Q: What is the target?

A: It is ubiquitinyl hydrolase 1 from Panagrolaimidae, possibly just one domain of it. All structures and binding effects here are computational predictions, with no experimental measurements behind them.

Q: Here are the sequences.

Target: MSSSRIPECNLYHEKQEKQMCLLHAINNLLQKRVFNKEDLDKICLMLNDKYWFNPHRSMLGLGNYDVNVLMTALLEQNLSVTWFDNRLRADSIVTNKIVGYIFNTQASLLWYYLTKGRHWFAVLKTSDGKYYNLDSKLPRPKLIEDFHDFVNDHLDKGNELLLVTKPEDADSCIIKRNSK

Starting binder: QNPVALRKLREAVRAGDPEVILGHLPNGPDEPDRYSIIFWTGNTAHMVKFTSDDPELLEIYERLKARLQ

Structure prediction before any mutation:
Amino acid sequence: MSSSRIPECNLYHEKQEKQMCLLHAINNLLQKRVFNKEDLDKICLMLNDKYWFNPHRSMLGLGNYDVNVLMTALLEQNLSVTWFDNRLRADSIVTNKIVGYIFNTQASLLWYYLTKGRHWFAVLKTSDGKYYNLDSKLPRPKLIEDFHDFVNDHLDKGNELLLVTKPEDADSCIIKRNSK
Amino acid sequence: QNPVALRKLREAVRAGDPEVILGHLPNGPDEPDRYSIIFWTGNTAHMVKFTSDDPELLEIYERLKARLQ
């Protein structure tokens, strides 16, 4: 029974502390602790110049750890973020141009009550071509058996997918069909 | 500085009013203020970062800020 060979030696994974799944998704995608809570609170305060005033913590989760904070954090790392059109399928993704994947899921009714909102997690492709779910609710990275089915199932459930790329790859990370 | 994002910002501004999120972080006494312009081309977000000693980008920032008000 040696089927437990997981490429964990190359994967950084933060297990969730409550109310911080956004932070963990970002760091898990970046594969090291780049941001802490104070860094994300600072981003939120920076953006408040236009939205609403918010202290360092938001128990509602909407203003401080919204997609705008996540996108800003990734953009600060000189990456680009593309919102994937949920009418497309996973086979439209040019996977060798993707740095990482961010999913946003609506919590189940019970989980929504406990977490007060949406859940964020990262997925990475490792050098052996396998995909791992780095969800901070998991005790360790979990192999995704069929990445295309995984993506399409999430899209069918109405969940959101963000493609994270280097800036030069952003315009070419989705296969264009009759786009002209 | 991200040269791809900077070029795209200049193109978007010339083409009209891009949707933006503007950021401003006052720094401590030893550093100039930090600014950011986040904007979209299609479904893709980009960011240009600059400091208060960049007059061209600060002018663009203030013009975009005025449009949001």
């Amino acid at each position: 029974m040696s089927s437990s060979r997981i490429p964990e030696c190359n994967l950084y994974h933060e297990k969730q502390e409550k109310q911080m799944c956004l932070l963990h998704a970002i760091n898990n995608l970046l594969q090291k602790r780049v941001f802490n809570k104070e860094d994300l609170d600072k981003i939120c305060l920076m953006l408040n110049d236009k939205y609403w005033f918010n202290p360092h913590r938001s128990m509602l989760g909407l203003g401080n750890y919204d997609v705008n904070v996540l996108m800003t954090a990734l953009l600060e790392q000189n990456l680009s973020v593309t919102w994937f059109d949920n009418r497309l399928r996973a086979d439209s993704i040019v996977t060798n141009k993707i740095v990482g994947y961010i999913f946003n899921t609506q919590a189940s009714l019970l989980w929504y009550y406990l977490t007060k909102g949406r859940h964020w997690f990262a997925v990475l492709k490792t050098s052996d071509g396998k995909y791992y779910n780095l969800d901070s609710k998991l005790p360790r990275p979990k192999l995704i058996e069929d990445f295309h089915d995984f993506v399409n199932d999430h899209l069918d459930k109405g969940n959101e997918l963000l493609l994270v790329t280097k800036p030069e790859d952003a315009d070419s990370c989705i296969i264009k069909r009759n786009s002209k | 500085q991200n040269p791809v994002a900077l070029r795209k910002l200049r193109e978007a501004v010339r083409a009209g009013d891009p949707e933006v999120i503007l950021g401003h972080l006052p720094n401590g006494p030893d550093e100039p203020d930090r600014y950011s312009i986040i904007f979209w081309t299609g479904n893709t977000a980009h960011m240009v970062k600059f400091t208060s000693d960049d007059p061209e980008l600060l002018e663009i920032y203030e013009r975009l800020k005025a449009r949001l008000q």

Where do they meet?

A: The target's site includes helical Met71, Thr72, Leu75 and Glu76, a strand from Ser80 to Trp83, and a patch around Pro167. Binder Asn43 and Ala45 pair with that strand through backbone hydrogen bonds, while Ile38, Trp40 and Met47 lie against the helix.

Q: What do Gly23Ile and Asn43Arg do to the binder?

A: The design ranks higher and is carried forward. In the first strand, Ile23 rests against target Met46 and Leu47, which glycine hardly reached. Loop residue Arg43 keeps the backbone pairing with target Trp83 and adds a salt bridge to Asp85, though near the like-charged Arg87. Either substitution could be responsible.

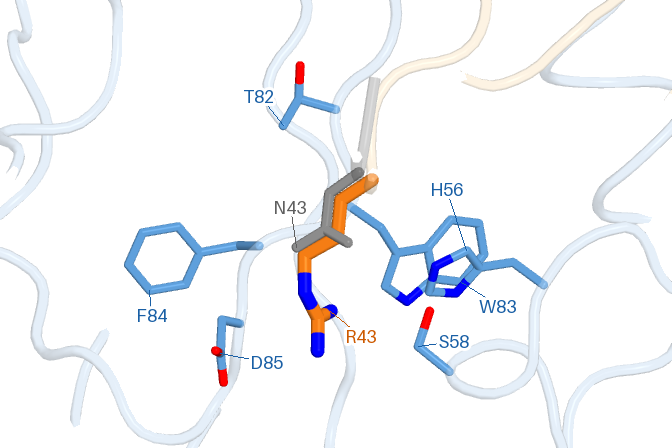
Asn43Arg near target Trp83 and Asp85, with the old side chain gray, the new one orange and target residues blue. Only one of the repeated predictions is pictured each time, with dashes for its possible hydrogen bonds; the discussion ignores those that don't recur across predictions.

Q: What about Met47Leu and Leu68Gln?

A: The pair is predicted to be neutral and is not kept. On the third strand, Leu47 covers target Leu75 and Glu76 as methionine does, suggesting that either hydrophobic side chain fits. Binder position 68 has no lasting contact either way.

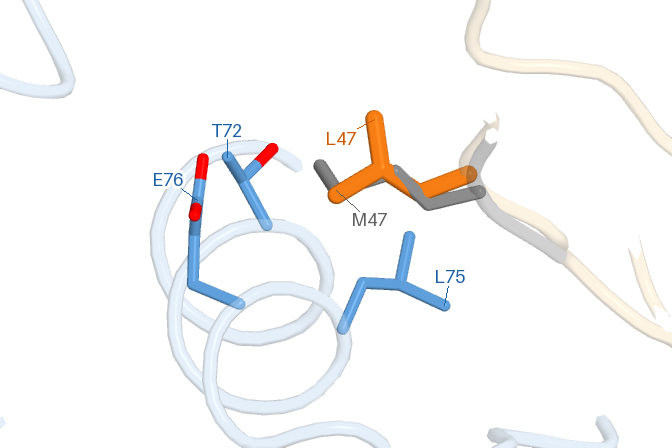
Met47Leu beside target Thr72, Leu75 and Glu76.

Q: And Ala45Met, His46Leu, Met47Ser and Lys65Leu?

A: Predicted binding is much weaker than for the best design so far. Met45 and Leu46 gain contacts with target Met71 and Pro167, respectively, but small, polar Ser47 loses Glu76 and only grazes Leu75. That lost coverage may outweigh the gains. Binder position 65 stays off the interface.

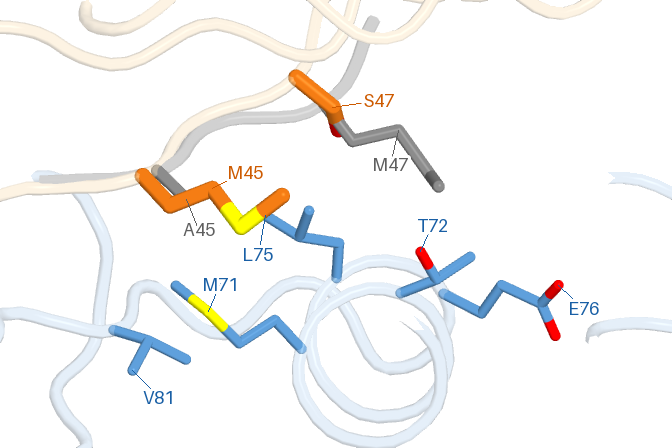
Ala45Met and Met47Ser near target Met71, Leu75 and Glu76.

Q: How do Glu19Pro, Val20Ala and His46Tyr fare?

A: They come out ahead in the prediction, giving a new best design so far. Histidine barely engaged the target, whereas the larger Tyr46 ring meets Ser80, Pro167 and Ala170. Pro19, in a loop, adds target Pro55 to its Phe53 contact, and Ala20 remains peripheral. Both added contacts plausibly help.

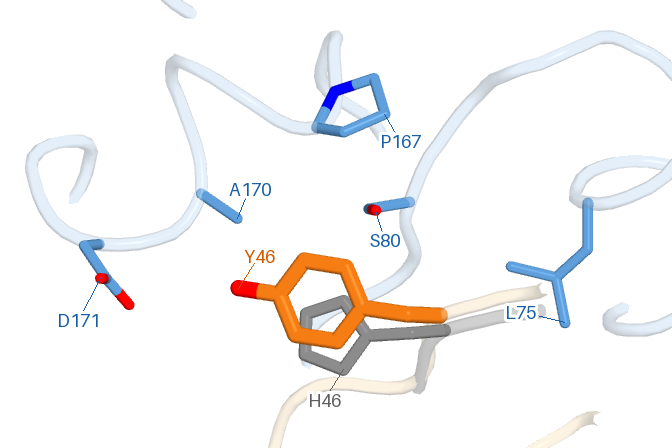
His46Tyr among target Ser80, Pro167 and Ala170.

Q: What follows from Lys8Val, Ile23Ala and Arg43Met?

A: The design ranks lower. Uncharged Val8, in the first helix, and Met43 give up salt bridges to target Asp171 and Asp85, respectively. Ala23 still touches target Met46. Lost charge pairing may contribute, but no substitution is isolated.

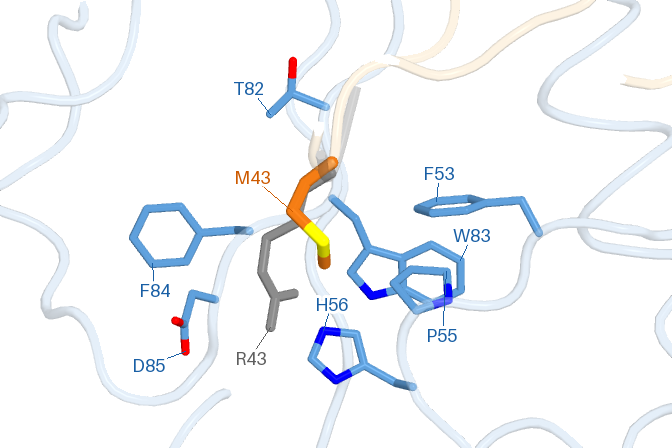
Arg43Met near target His56, Trp83 and Asp85.

Q: And Val4Arg, Thr44Met, Tyr46Leu and Met47Asn?

A: This is a far poorer predicted binder. It cannot be placed reliably on the target, so its contacts are unknown. Methionine lacks the hydroxyl that lets Thr44 hydrogen-bond to target Thr82, and Arg4 and Asn47 bring polar groups where hydrophobic ones met Pro167 and Leu75, all possible costs.

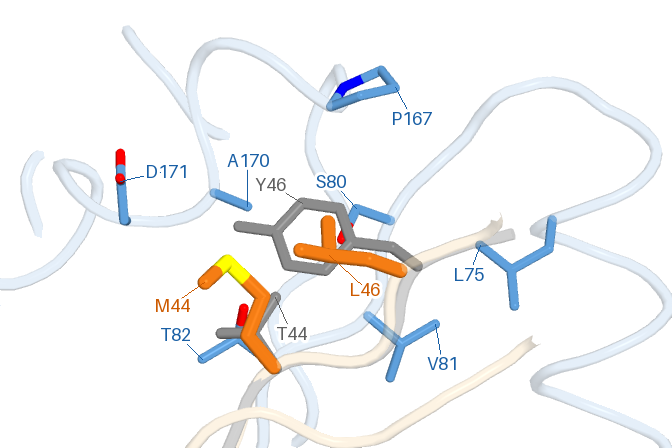
Thr44Met and Tyr46Leu with target Ser80, Thr82 and Pro167.

Q: What about Pro19Phe, Ala20Ile and Ser36Tyr?

A: Predicted binding is weaker. Phe19 extends proline's contacts to target Asn54 and Leu60, while Ile20 and Tyr36 stay marginal. The contacts do not explain the decline.

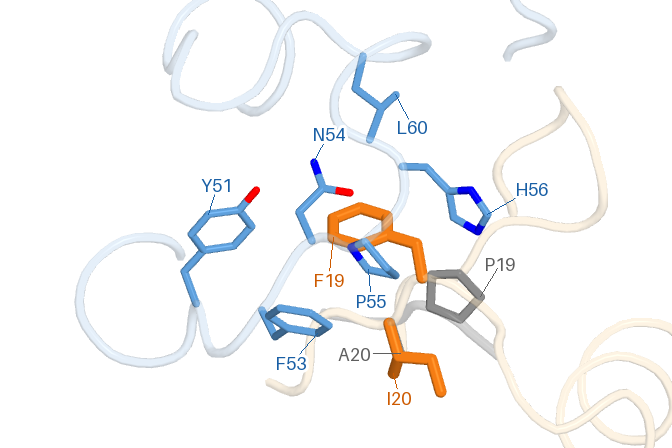
Pro19Phe and Ala20Ile near target Phe53, Pro55 and Leu60.

Q: How about Val4Ile, Lys8Arg, Arg43Glu and Met47Ala?

A: The set is predicted to be strongly deleterious. Arg8 preserves the bridge to target Asp171, but Ile4 loses Pro167 and Ala47 loses Glu76. Glu43 replaces the salt bridge to target Asp85 with a charge that could repel it. Again, a small residue at binder position 47 accompanies a large drop.

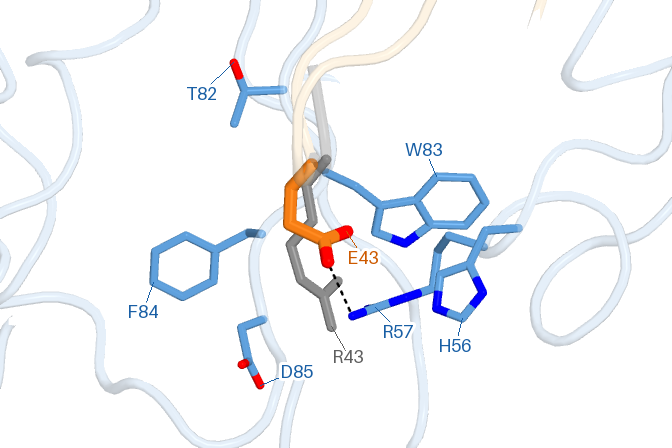
Arg43Glu near target His56, Trp83 and Asp85.

Q: What do Ile21Thr, Ile38Leu, Tyr46Asp and Lys49His do?

A: They come out behind in the prediction. Thr21 loosens contact with target Leu47 and Trp52, and Leu38 loses Thr72. Asp46 hydrogen-bonds to target Ser80 but leaves Pro167 and Ala170. Salt bridges from binder positions 49 and 8, to target Glu76 and Asp171, also vanish. The cost may be spread across these losses.

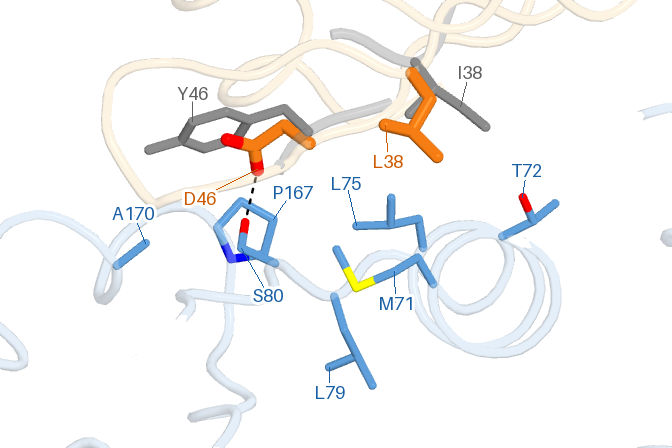
Tyr46Asp and Ile38Leu with target Thr72, Leu75, Ser80 and Pro167.

Q: And Asn27Gln, Thr41Val, Arg43Asn and Met47Leu?

A: This is a better predicted binder and becomes the best design so far. Asn43 keeps its hydrogen bonds to target Trp83 without the Asp85 bridge, which therefore seems dispensable, and removes the charge near Arg87. Leu47 retains methionine's contacts, and Gln27 and Val41 make no stable ones. Binder Ile38 and Ala45 now meet target Met71, and Ile21 meets Phe53, suggesting a snugger fit whose source is unclear.

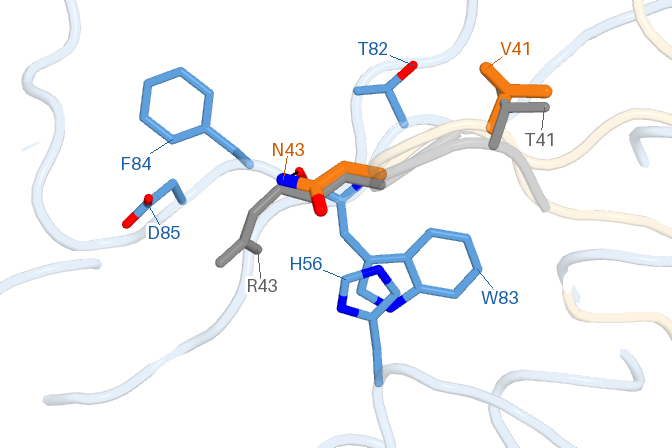
Arg43Asn and Thr41Val with target His56, Trp83 and Asp85.

Q: What about Leu22Glu, Ile38Ala, Ala45Leu and Lys65Gln?

A: The design ranks much lower. On the second strand, Ala38 gives up target Met71, Thr72 and Leu75, probably leaving a hydrophobic gap. Gln65 loses target Tyr51. Leu45 reaches target Trp52 and Glu22 forms a backbone hydrogen bond to Lys50, apparently without compensating.

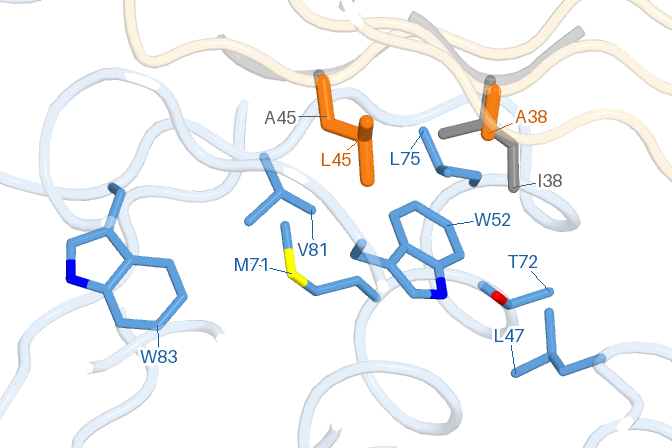
Ala45Leu and Ile38Ala near target Trp52, Met71, Thr72 and Leu75.

Q: How do Asn2Phe, Ala20Tyr, Ile23Val and Trp40Ile fare?

A: They fall far behind in the prediction. Trp40 spans target Phe53, Asn54, Pro55, Met71 and Trp83, whereas isoleucine keeps only Trp83, so losing the broad ring is a likely cost. Phe2 also leaves target Pro167, while Tyr20 leans on Phe53 and Val23 retains Met46.

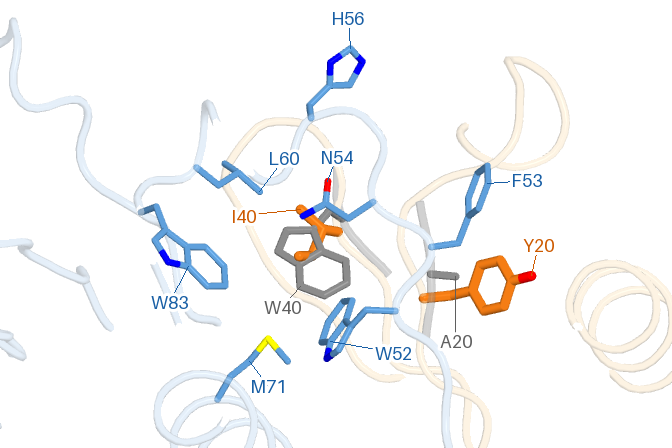
Trp40Ile and Ala20Tyr with target Phe53, Met71 and Trp83.

Q: And Ala20Met with Trp40Leu?

A: The pair is predicted to be deleterious. Met20 gains target Trp52, but Leu40 reaches only Leu60 and Trp83. Neither aliphatic replacement reproduces tryptophan's coverage, though both come with a larger residue at binder position 20, which could share the blame.

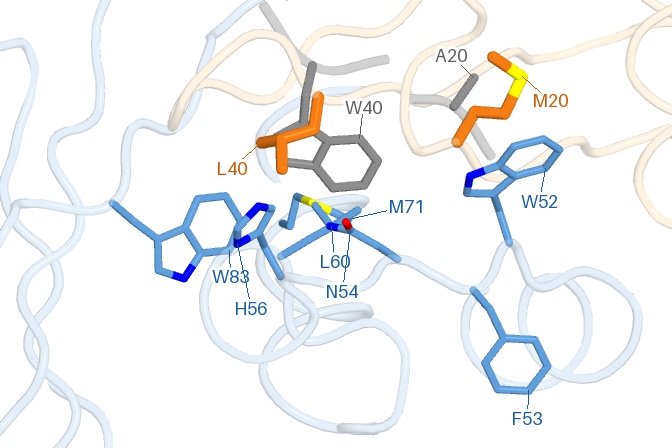
Trp40Leu and Ala20Met with target Trp52, Leu60 and Trp83.

Q: What about Ala45Gly, Tyr46Asn and Leu68Glu?

A: Predicted binding is far weaker. Gly45 still pairs with the backbone of target Val81 but has no methyl group for Met71 and Leu75, and glycine may loosen the strand. Asn46 loses target Pro167, while Glu68 stays clear of the target.

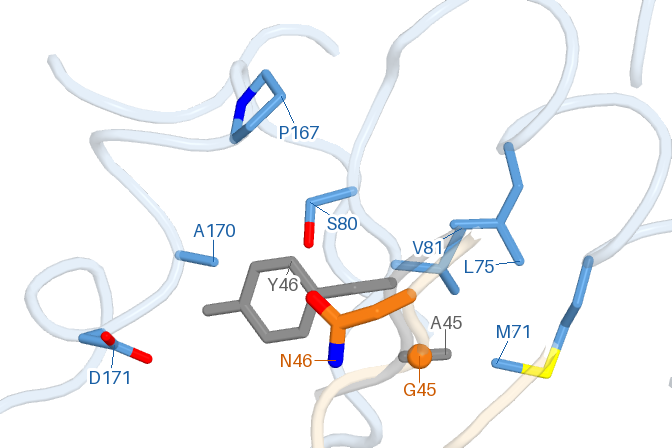
Ala45Gly and Tyr46Asn near target Met71, Leu75, Val81 and Pro167.

Q: And Val4Met with Ile21Met?

A: The design ranks lower. Met4 keeps target Pro167 and Glu168, but Met21 trades Leu47 and Phe53 for polar Asn68. Branched isoleucine probably suits that hydrophobic spot better.

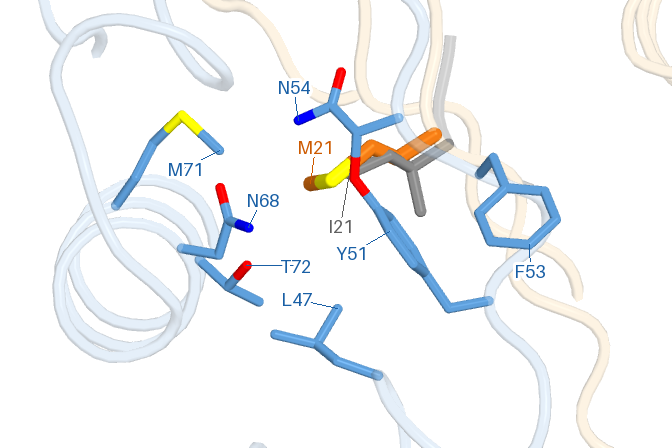
Ile21Met among target Leu47, Phe53 and Asn68.

Q: Which design is best overall?

A: It combines Glu19Pro, Val20Ala, Gly23Ile, Asn27Gln, Thr41Val, His46Tyr and Met47Leu, with position 43 back to asparagine. It ranks far higher than the start, with a confidently predicted interface.

Final binder: QNPVALRKLREAVRAGDPPAILIHLPQGPDEPDRYSIIFWVGNTAYLVKFTSDDPELLEIYERLKARLQ

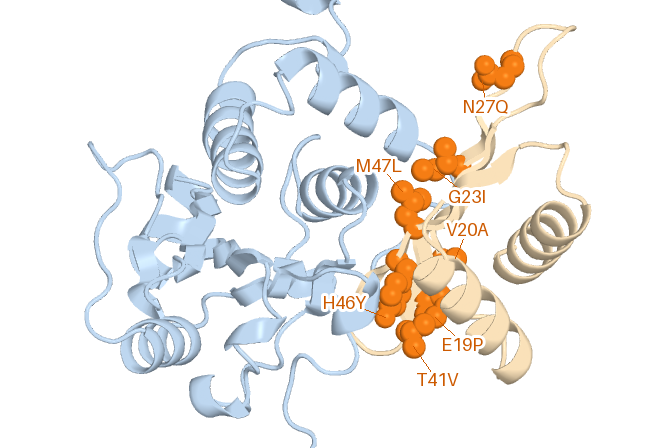
The final complex, with the target pale blue, the binder pale orange and side chains that differ from the start as orange spheres.

Q: What does this target want from a binder?

A: The predictions favor a strand paired with target Val81 and Trp83, using binder Asn43 and Ala45, with Thr44 hydrogen-bonded to target Thr82. Around it they favor hydrophobic coverage: Ile38 and leucine or methionine at 47 over the target's Leu75 helix, Trp40 between Phe53 and Trp83, Ile21 against Leu47 and Phe53, Ile23 on Met46, and Val4 and Tyr46 on Pro167. Binder Lys8 and Lys49 complement target Asp171 and Glu76.

Although substitutions come in groups, the predictions argue against small or polar residues at binder positions 46 and 47, shrinking Ile38 or Trp40, glycine or bulk at 45, an acid at 43, and larger side chains at 20.